# Substitutions in a nanobody against a DUF1327 protein

An aspartate stands out from a helix of the target, a DUF1327 domain-containing protein from Escherichia, carrying a negative charge among largely greasy neighbours. The binder was a nanobody, numbered here sequentially along its chain. All structures and binding effects came from computation rather than measurement.

Target sequence: MKKYDMTVKSLNLENENVGAVLVVCSSQTPSIPLFTIRIDIERQEDVNLSFYELLALKKAATLIQQIADDLAVTA

Starting nanobody: QVQLVESGGGSAQPGGSLRLSCAVSGSTDRIHRLGWFRQAPGKQRELVARIIRRRDTTNYADSVKGRFTISRDNGWNTVYLQSNSLKPEDSAVYYCNVILIDPPEGEIELYWGQGTQVTVSS

The two are predicted to dock like this:
């Protein structure tokens, strides 16, 4: 049973960075966001938007893992 | 929104010390964790040390335990990395980053500083 989905809501391409906003939703109410993730990623030449979308998802997953690891060490 | 500015990098001899600073501008009340990372040429960026607001917990990479100390001021306006007994292997660009968690707004944010170079002569 799926409980959560994460999708890229927006990519804002600027000179030095790409600002990514991701949303996490419950699979049962996918139009209602539970929380958002805001990250900057480094602008790269000769890549398309699909590259940035995938990279944003990978970085967001890593961020969530880092938060989980942080909390585990505070136990 | 916060901005991070690292300082205190430079050159050191083996066995020397440097004190790195990460100045945090903007609201600090939502900080979950500030971390020091480093990246040497041709290597992946690696965590060096972190300080987590929950229980004011510090944690270190094995390669720096006993040599590096992370600390902060009371307001989280500056976070430090005291880097002692430096080795050539510590040469890298050091970055700070911050994770902000805002439960009422349902937001998680990650910001990086620009980096500061540490060079330990061989």
């Amino acid at each position: 049973m799926k409980k959560y989905d994460m999708t890229v809501k927006s990519l804002n391409l600027e000179n030095e960075n790409v600002g990514a906003v991701l949303v996490v939703c419950s699979s049962q109410t996918p139009s209602i966001p539970l929380f958002t993730i805001r990250i900057d990623i480094e602008r790269q030449e000769d890549v398309n938007l699909s590259f940035y979308e995938l990279l944003a998802l990978k970085k967001a997953a890593t961020l969530i893992q880092q938060i989980a690891d942080d909390l585990a060490v505070t136990a | 929104q916060v901005q991070l500015v690292e300082s205190g990098g430079g050159s050191a001899q083996p066995g020397g010390s440097l004190r790195l600073s990460c100045a945090v501008s903007g609201s600090t009340d939502r900080i979950h964790r500030l971390g020091w990372f480093r990246q040497a040429p041709g290597k992946q960026r690696e965590l060096v040390a972190r300080i987590i607001r929950r229980r004011d917990t510090t944690n270190y990479a094995d390669s720096v335990k006993g040599r590096f100390t992370i600390s902060r001021d009371n307001g989280w306006n500056t976070v430090y990395l005291q880097s002692n007994s430096l080795k050539p292997e510590d040469s890298a660009v050091y970055y700070c980053n911050v994770i902000l968690i805002d439960p009422p707004e349902g937001e998680i944010e990650l910001y990086w500083g620009q980096g500061t170079q540490v060079t330990v002569s061989s």

That aspartate, target Asp70, initially met His32 and Arg33 from the binder's CDR1 loop and Arg50 and Ile52 from CDR2. CDR3 paired backbone to backbone with a target strand at Thr36 and Arg38, while its side chains reached Leu63 and Ile67 on the helix. Each variant was compared with the working design, the best available at that point.

## R50K, R55L and I108K

Introduced into the starting design, R50K, R55L and I108K produced a large loss in predicted binding. No reliable pose emerged. Binder Ile108 had nestled against target Phe35, Ile37, Leu63 and Ile67, probably a costly place for a charge. The CDR2 substitutions also put Arg50's salt bridge to Asp70 and Arg55's hydrogen bond to Thr74 at risk.

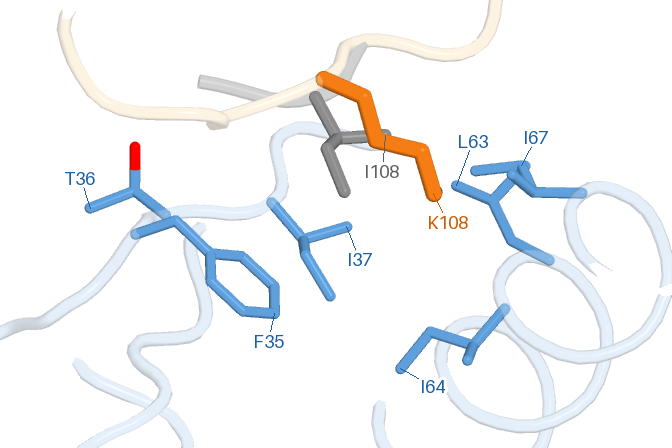
I108K laid onto the earlier pose near target Phe35, Ile37, Leu63 and Ile67, with the old side chain gray, the new orange and the target blue. In every panel, a dashed line is a polar contact in that particular model; only those that persist from model to model count as bonds in the text.

## R55Y, E105Q and L110D

The R55Y, E105Q and L110D variant was predicted to bind far less strongly than the working design, and could not be placed confidently. Binder Glu105 had lacked steady contacts, but Leu110 in CDR3 had covered target Ile39 and Leu63. A short, charged aspartate may suit that surface poorly.

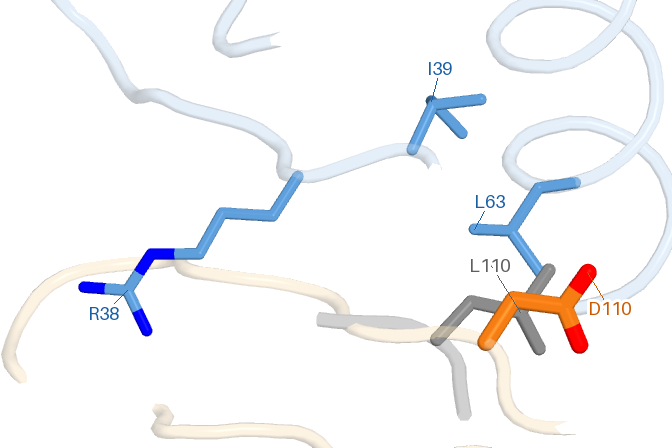
L110D with target Arg38, Ile39 and Leu63.

## R33H and L110D

With R33H and L110D installed, the nanobody proved a far inferior binder in the model, again without a dependable pose. Binder Arg33 had bonded to target Gln66 and Asp70, though the recurrence of Asp110 cast suspicion there too.

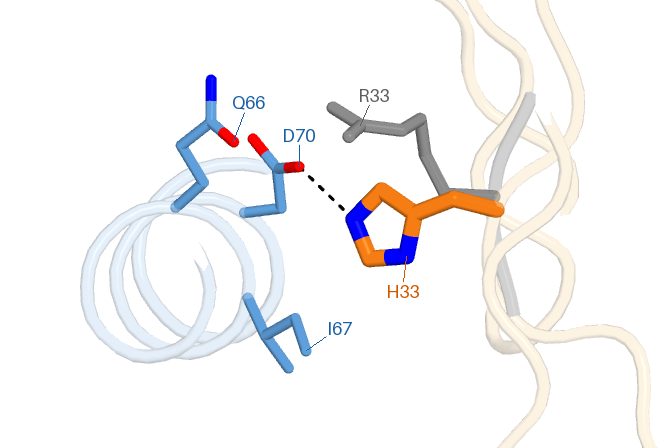
R33H with target Gln66, Ile67 and Asp70.

## E107V and L110E

With E107V and L110E, the nanobody was predicted to grip the target better. Binder Glu110 gave up target Ile39 but kept Leu63 and the backbone bond to Arg38, perhaps because glutamate has more hydrocarbon stem than aspartate. Val107, like its predecessor, only grazed Thr36 and Arg38. The contacts did not explain the gain. Both substitutions entered the working design.

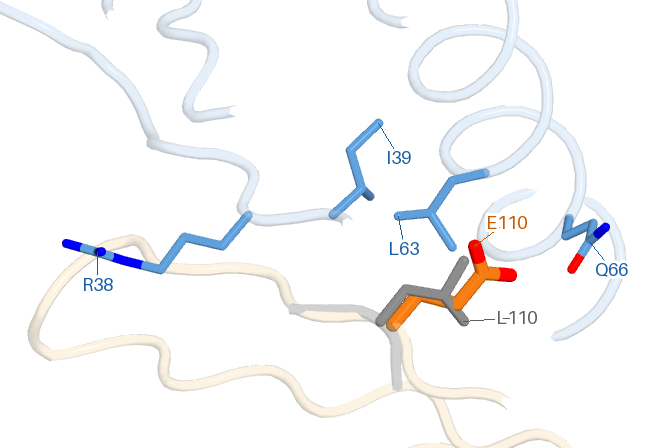
L110E with target Arg38, Ile39, Leu63 and Gln66.

## R33S, T57R and P104G

R33S, T57R and P104G made predicted binding stronger. In CDR2, Arg57 reached what threonine had not, hydrogen-bonding to the backbone of target Asp70 and resting on Val73. This may have offset Ser33's loss of the bonds to Gln66 and Asp70. Position 104 had no steady contact before or after. All three were carried forward.

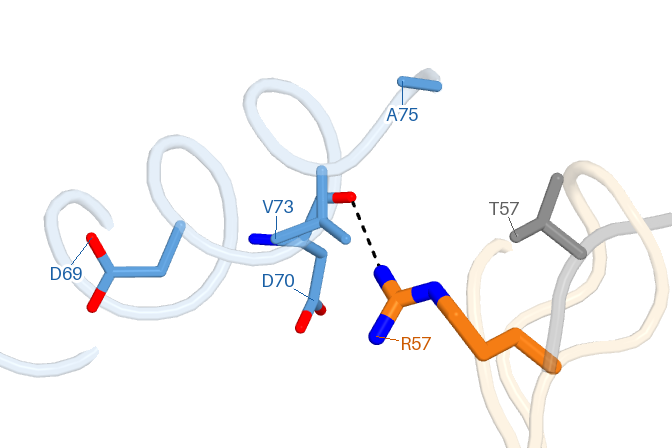
T57R with target Asp69, Asp70, Val73 and Ala75.

## I52L, I101S and Y111K

Introduced into the working design, I52L, I101S and Y111K produced a loss in predicted binding. Binder Leu52 still lay against Asp70, and position 111 still only brushed Asp40. The likeliest cause was in CDR3, where small, polar Ser101 lost isoleucine's hold on target Ile67.

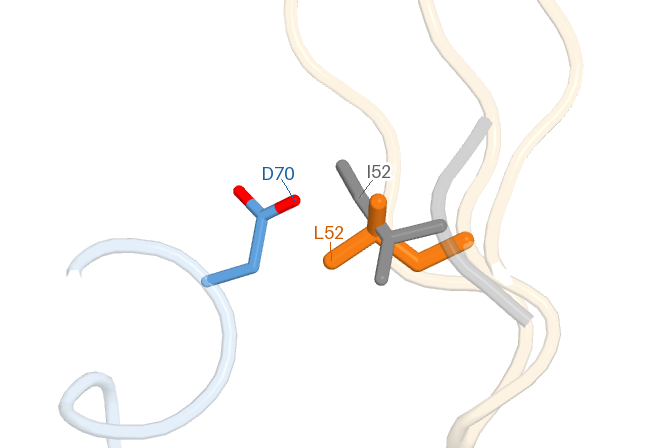
I52L with target Asp70.

## H32Y, G106R and Y111F

The H32Y, G106R and Y111F variant was expected to bind about as strongly as the working design. Binder Arg106 added contacts with target Leu34 and Phe35, and Phe111 stayed peripheral. Tyr32 kept the hydrogen bond to Asp70 but lost Leu71, while binder Ile99 and Ile101 slipped off Ile67. Gains and losses may have cancelled, and nothing was retained.

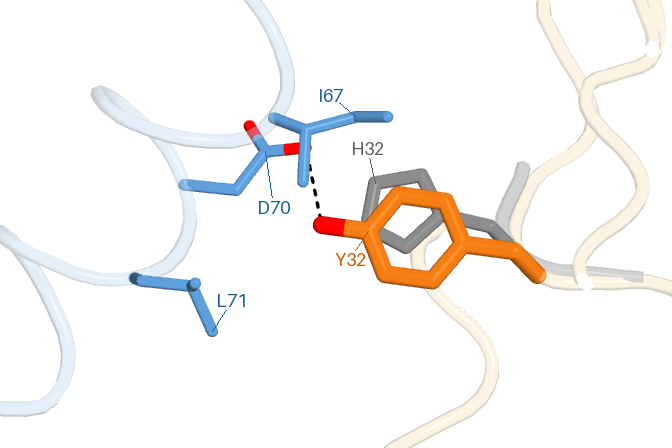
H32Y with target Ile67, Asp70 and Leu71.

## I52T and I108N

With I52T and I108N installed, the nanobody was a far inferior binder by prediction, with no trustworthy pose. Both replaced isoleucine with a polar residue. Asn108 probably matched target Leu63 and Ile67 poorly, although Thr52 may also have weakened packing on Asp70.

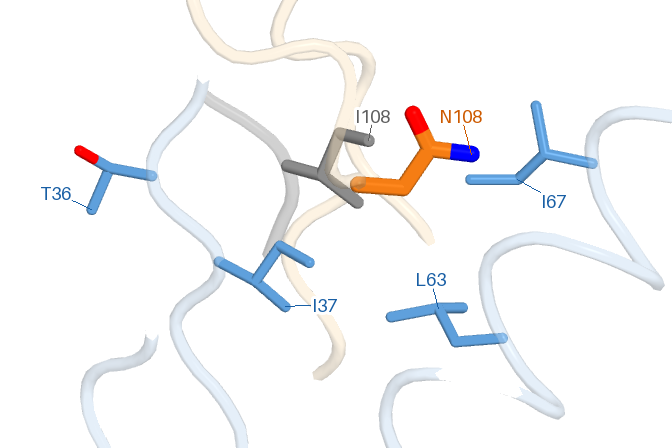
I108N laid onto the earlier pose near target Thr36, Ile37, Leu63 and Ile67.

## T28V, R30K and G106P

With T28V, R30K and G106P, the modelled nanobody gripped the target better. Binder Pro106 kept glycine's backbone bond to target Thr36 and added packing on Phe35, while Val107 settled against Thr36 and Arg38. Proline may have stiffened CDR3 in a useful shape. Neither CDR1 position made steady contact, though indirect effects remained possible. All three joined the working design.

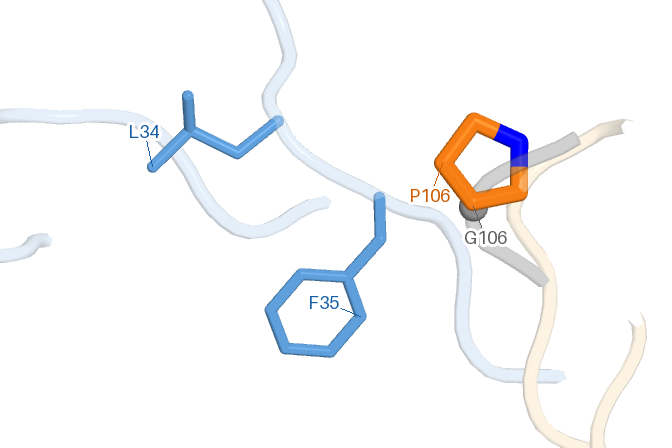
G106P with target Leu34 and Phe35.

## R57I, V107E and E110D

R57I, V107E and E110D made predicted binding much weaker. The pose shifted, and none of the new residues held a steady contact. Binder Arg57's bond to Asp70 vanished, as did the contacts of positions 107 and 110 with target Thr36, Arg38 and Leu63. Glu107 had been accommodated in the starting design, making the other substitutions likelier causes.

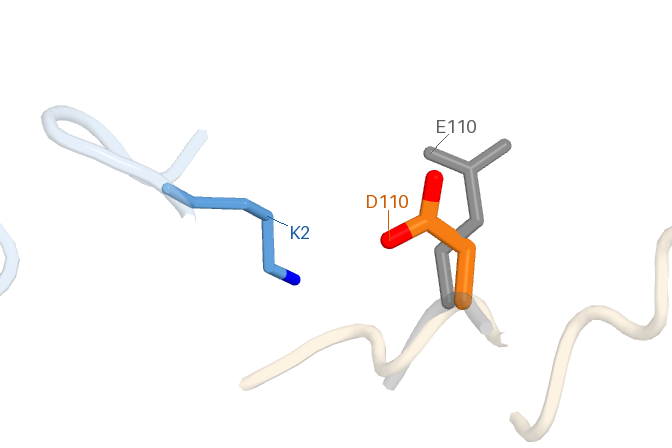
E110D near target Lys2, with the old binder laid onto the new pose.

## R54K, I101V and E110Q

Introduced into the working design, R54K, I101V and E110Q produced no net change in predicted binding and were not kept. In CDR2, Lys54 preserved the hydrogen bond to target Leu71's backbone, and Val101 still met Ile67. Gln110 retained its contacts and added a backbone bond to Asp40, suggesting that position 110 did not need a charge.

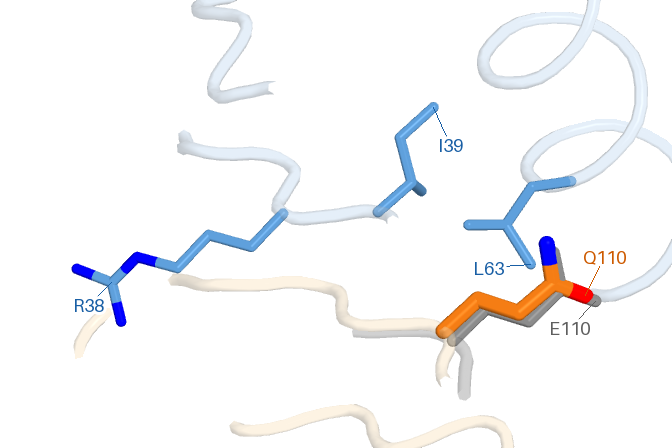
E110Q with target Arg38, Ile39 and Leu63.

## H32K, I99R and I101L

The H32K, I99R and I101L variant bound far less strongly in the prediction, which found no secure pose. All three original residues had touched target Ile67. Arg99 brought a charge to the greasy patch around Leu63, and Lys32 removed a ring that had packed on the helix and bonded to Asp70. Either could have been disruptive.

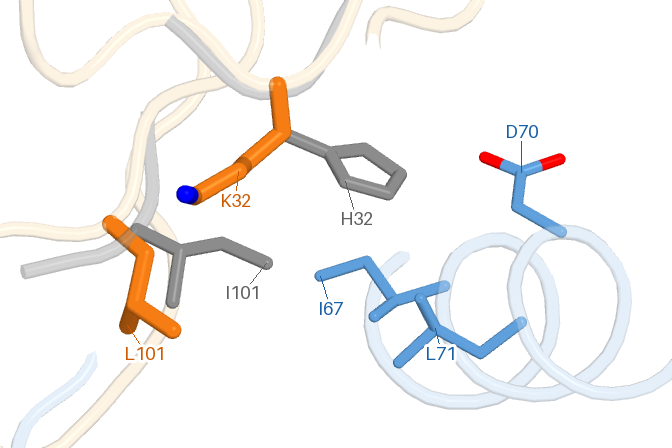
H32K and I101L laid onto the earlier pose near target Ile67, Asp70 and Leu71.

## R54Q, R55W and I108T

With R54Q, R55W and I108T installed, the nanobody proved an inferior binder in the model. Binder Thr108 kept the backbone pairing and Leu63 contact but lost target Phe35 and Ile67, as might be expected of a smaller, more polar residue. Gln54 lost the bond to Leu71. Trp55 spread from Thr74 to Ala75, apparently without compensating.

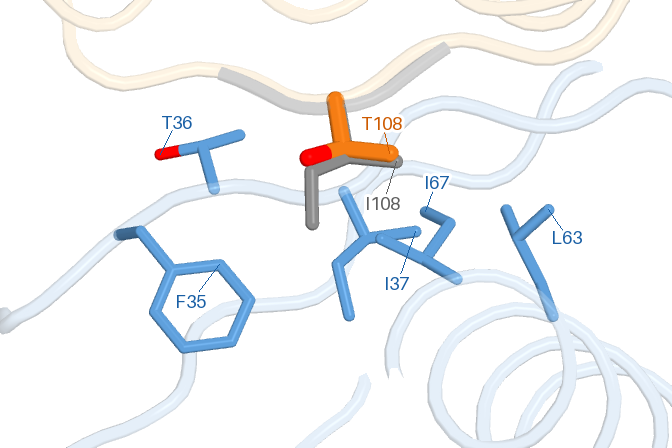
I108T with target Phe35, Thr36, Ile37, Leu63 and Ile67.

## R50Y and I108V

With R50Y and I108V, the nanobody was predicted to grip far worse, and its placement was uncertain. Binder Tyr50 could not form a salt bridge with target Asp70, and Val108 offered one carbon fewer to the hydrophobic patch. Their effects could not be separated.

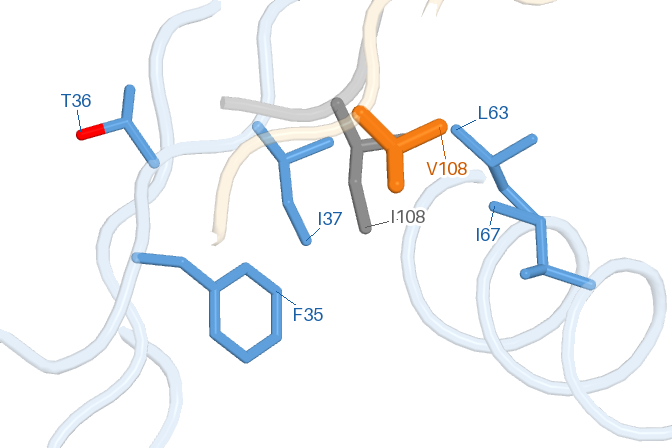
I108V laid onto the earlier pose near target Phe35, Thr36, Ile37, Leu63 and Ile67.

## N59S and I99V

N59S and I99V left predicted binding essentially no different and were not adopted. Binder Val99 still reached target Leu63 and Ile67, so a smaller branched side chain seemed sufficient. Position 59 in CDR2 had no steady contact either way.

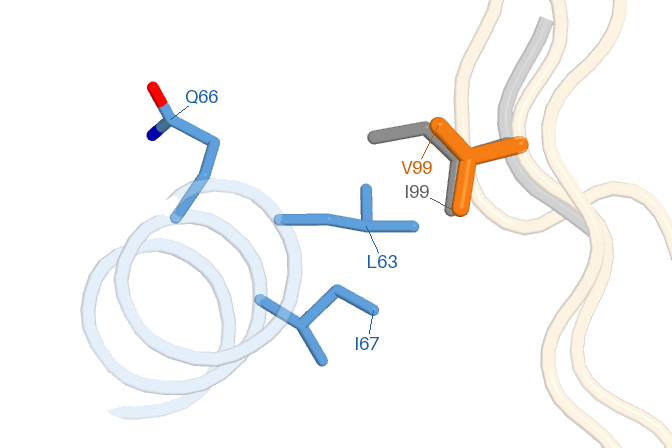
I99V with target Leu63, Gln66 and Ile67.

## I99Y, V107T and I108W

Introduced into the working design, I99Y, V107T and I108W produced a large loss in computed binding and no convincing pose. Two bulky rings probably crowded the space that the isoleucines had filled against target Leu63 and Ile67. Thr107 also added polarity where valine had met Thr36 and Arg38.

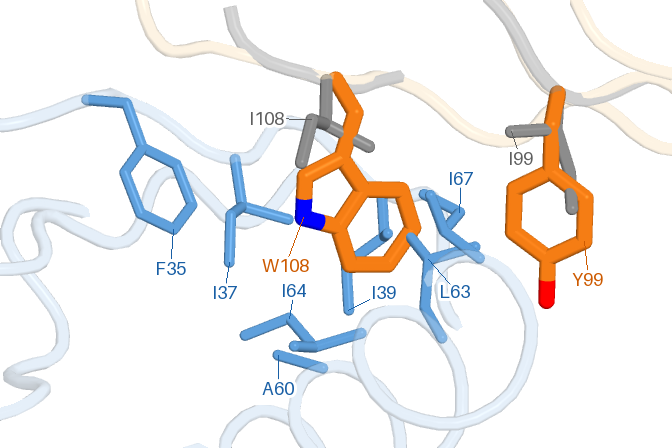
I108W and I99Y laid onto the earlier pose near target Phe35, Ile37, Ile39, Leu63 and Ile67.

## V28I, I99V and P106R

The V28I, I99V and P106R variant was predicted to bind about as strongly as the working design, which was kept. Binder Arg106 gained packing and a hydrogen bond at target Leu34, but Val107 lost its packing on Thr36 and Arg38, possibly an even trade. Val99 again held its contacts, and Ile28 made no steady ones.

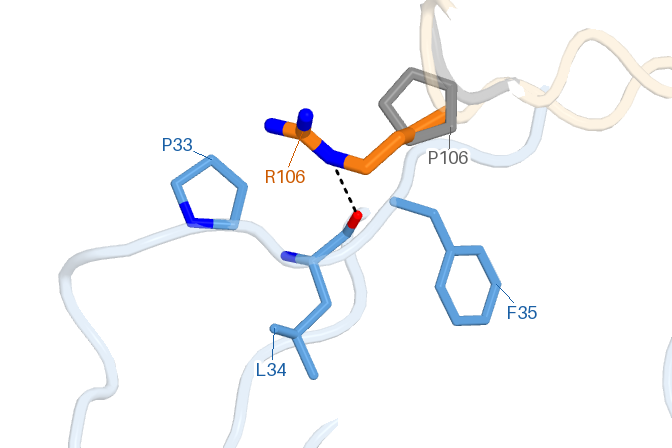
P106R with target Pro33, Leu34 and Phe35.

## R50N and P106M

With R50N and P106M installed, the nanobody was modelled as an inferior binder. Asn50 lost both the salt bridge to target Asp70 and the packing on Gln66. Met106 gained Leu34 as Val107 loosened, much like the tolerated Arg106, so the missing salt bridge was the likelier cause.

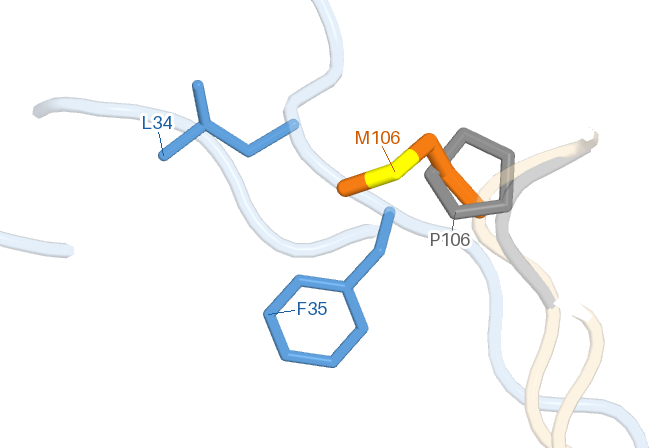
P106M with target Leu34 and Phe35.

## R57S, V107D and E110D

With R57S, V107D and E110D, the nanobody was expected to grip far worse, and no pose was well supported. Binder Ser57 was probably too short to reach target Asp70, and Asp107 replaced a packing group with a charge. As in every variant carrying it, Asp110 accompanied a large loss, though it was never tried alone.

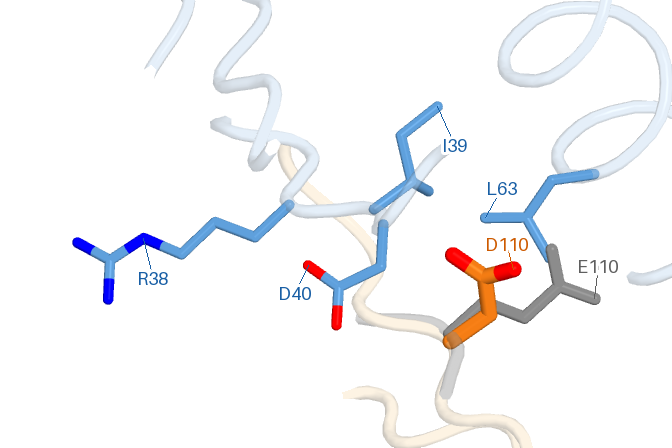
E110D laid onto the earlier pose near target Arg38, Ile39, Asp40 and Leu63.

## What the target wants from a binder

The best design combined T28V, R30K, R33S, T57R, P104G, G106P, E107V and L110E. It was predicted to bind far better than the starting nanobody, with a confidently modelled interface.

Final nanobody: QVQLVESGGGSAQPGGSLRLSCAVSGSVDKIHSLGWFRQAPGKQRELVARIIRRRDRTNYADSVKGRFTISRDNGWNTVYLQSNSLKPEDSAVYYCNVILIDPGEPVIEEYWGQGTQVTVSS

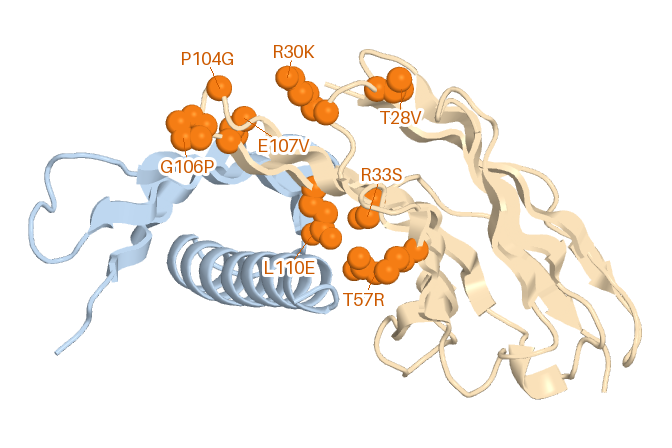
The final complex, with the target pale blue, the binder pale orange and side chains that differ from the start as orange spheres.

The predictions favored a CDR3 that paired with the target's backbone at Thr36 and Arg38 and laid branched hydrophobic side chains on Phe35, Leu63 and Ile67. Isoleucine was preferred at binder position 108, where every replacement accompanied a loss, while positions 99 and 101 accepted isoleucine or valine. Proline or arginine suited 106, valine suited 107, and glutamate or glutamine suited 110.

Around target Asp70, the predictions favored binder Arg50 for the salt bridge, Arg57 for the backbone hydrogen bond, and a hydrogen-bonding ring such as His32. Arginine or lysine at 54 could reach Leu71's backbone.

They disfavored aspartate at 110, replacement of Arg50, and charged or bulky residues at 99 and 108. Because substitutions always came in groups, each of these preferences remains an inference.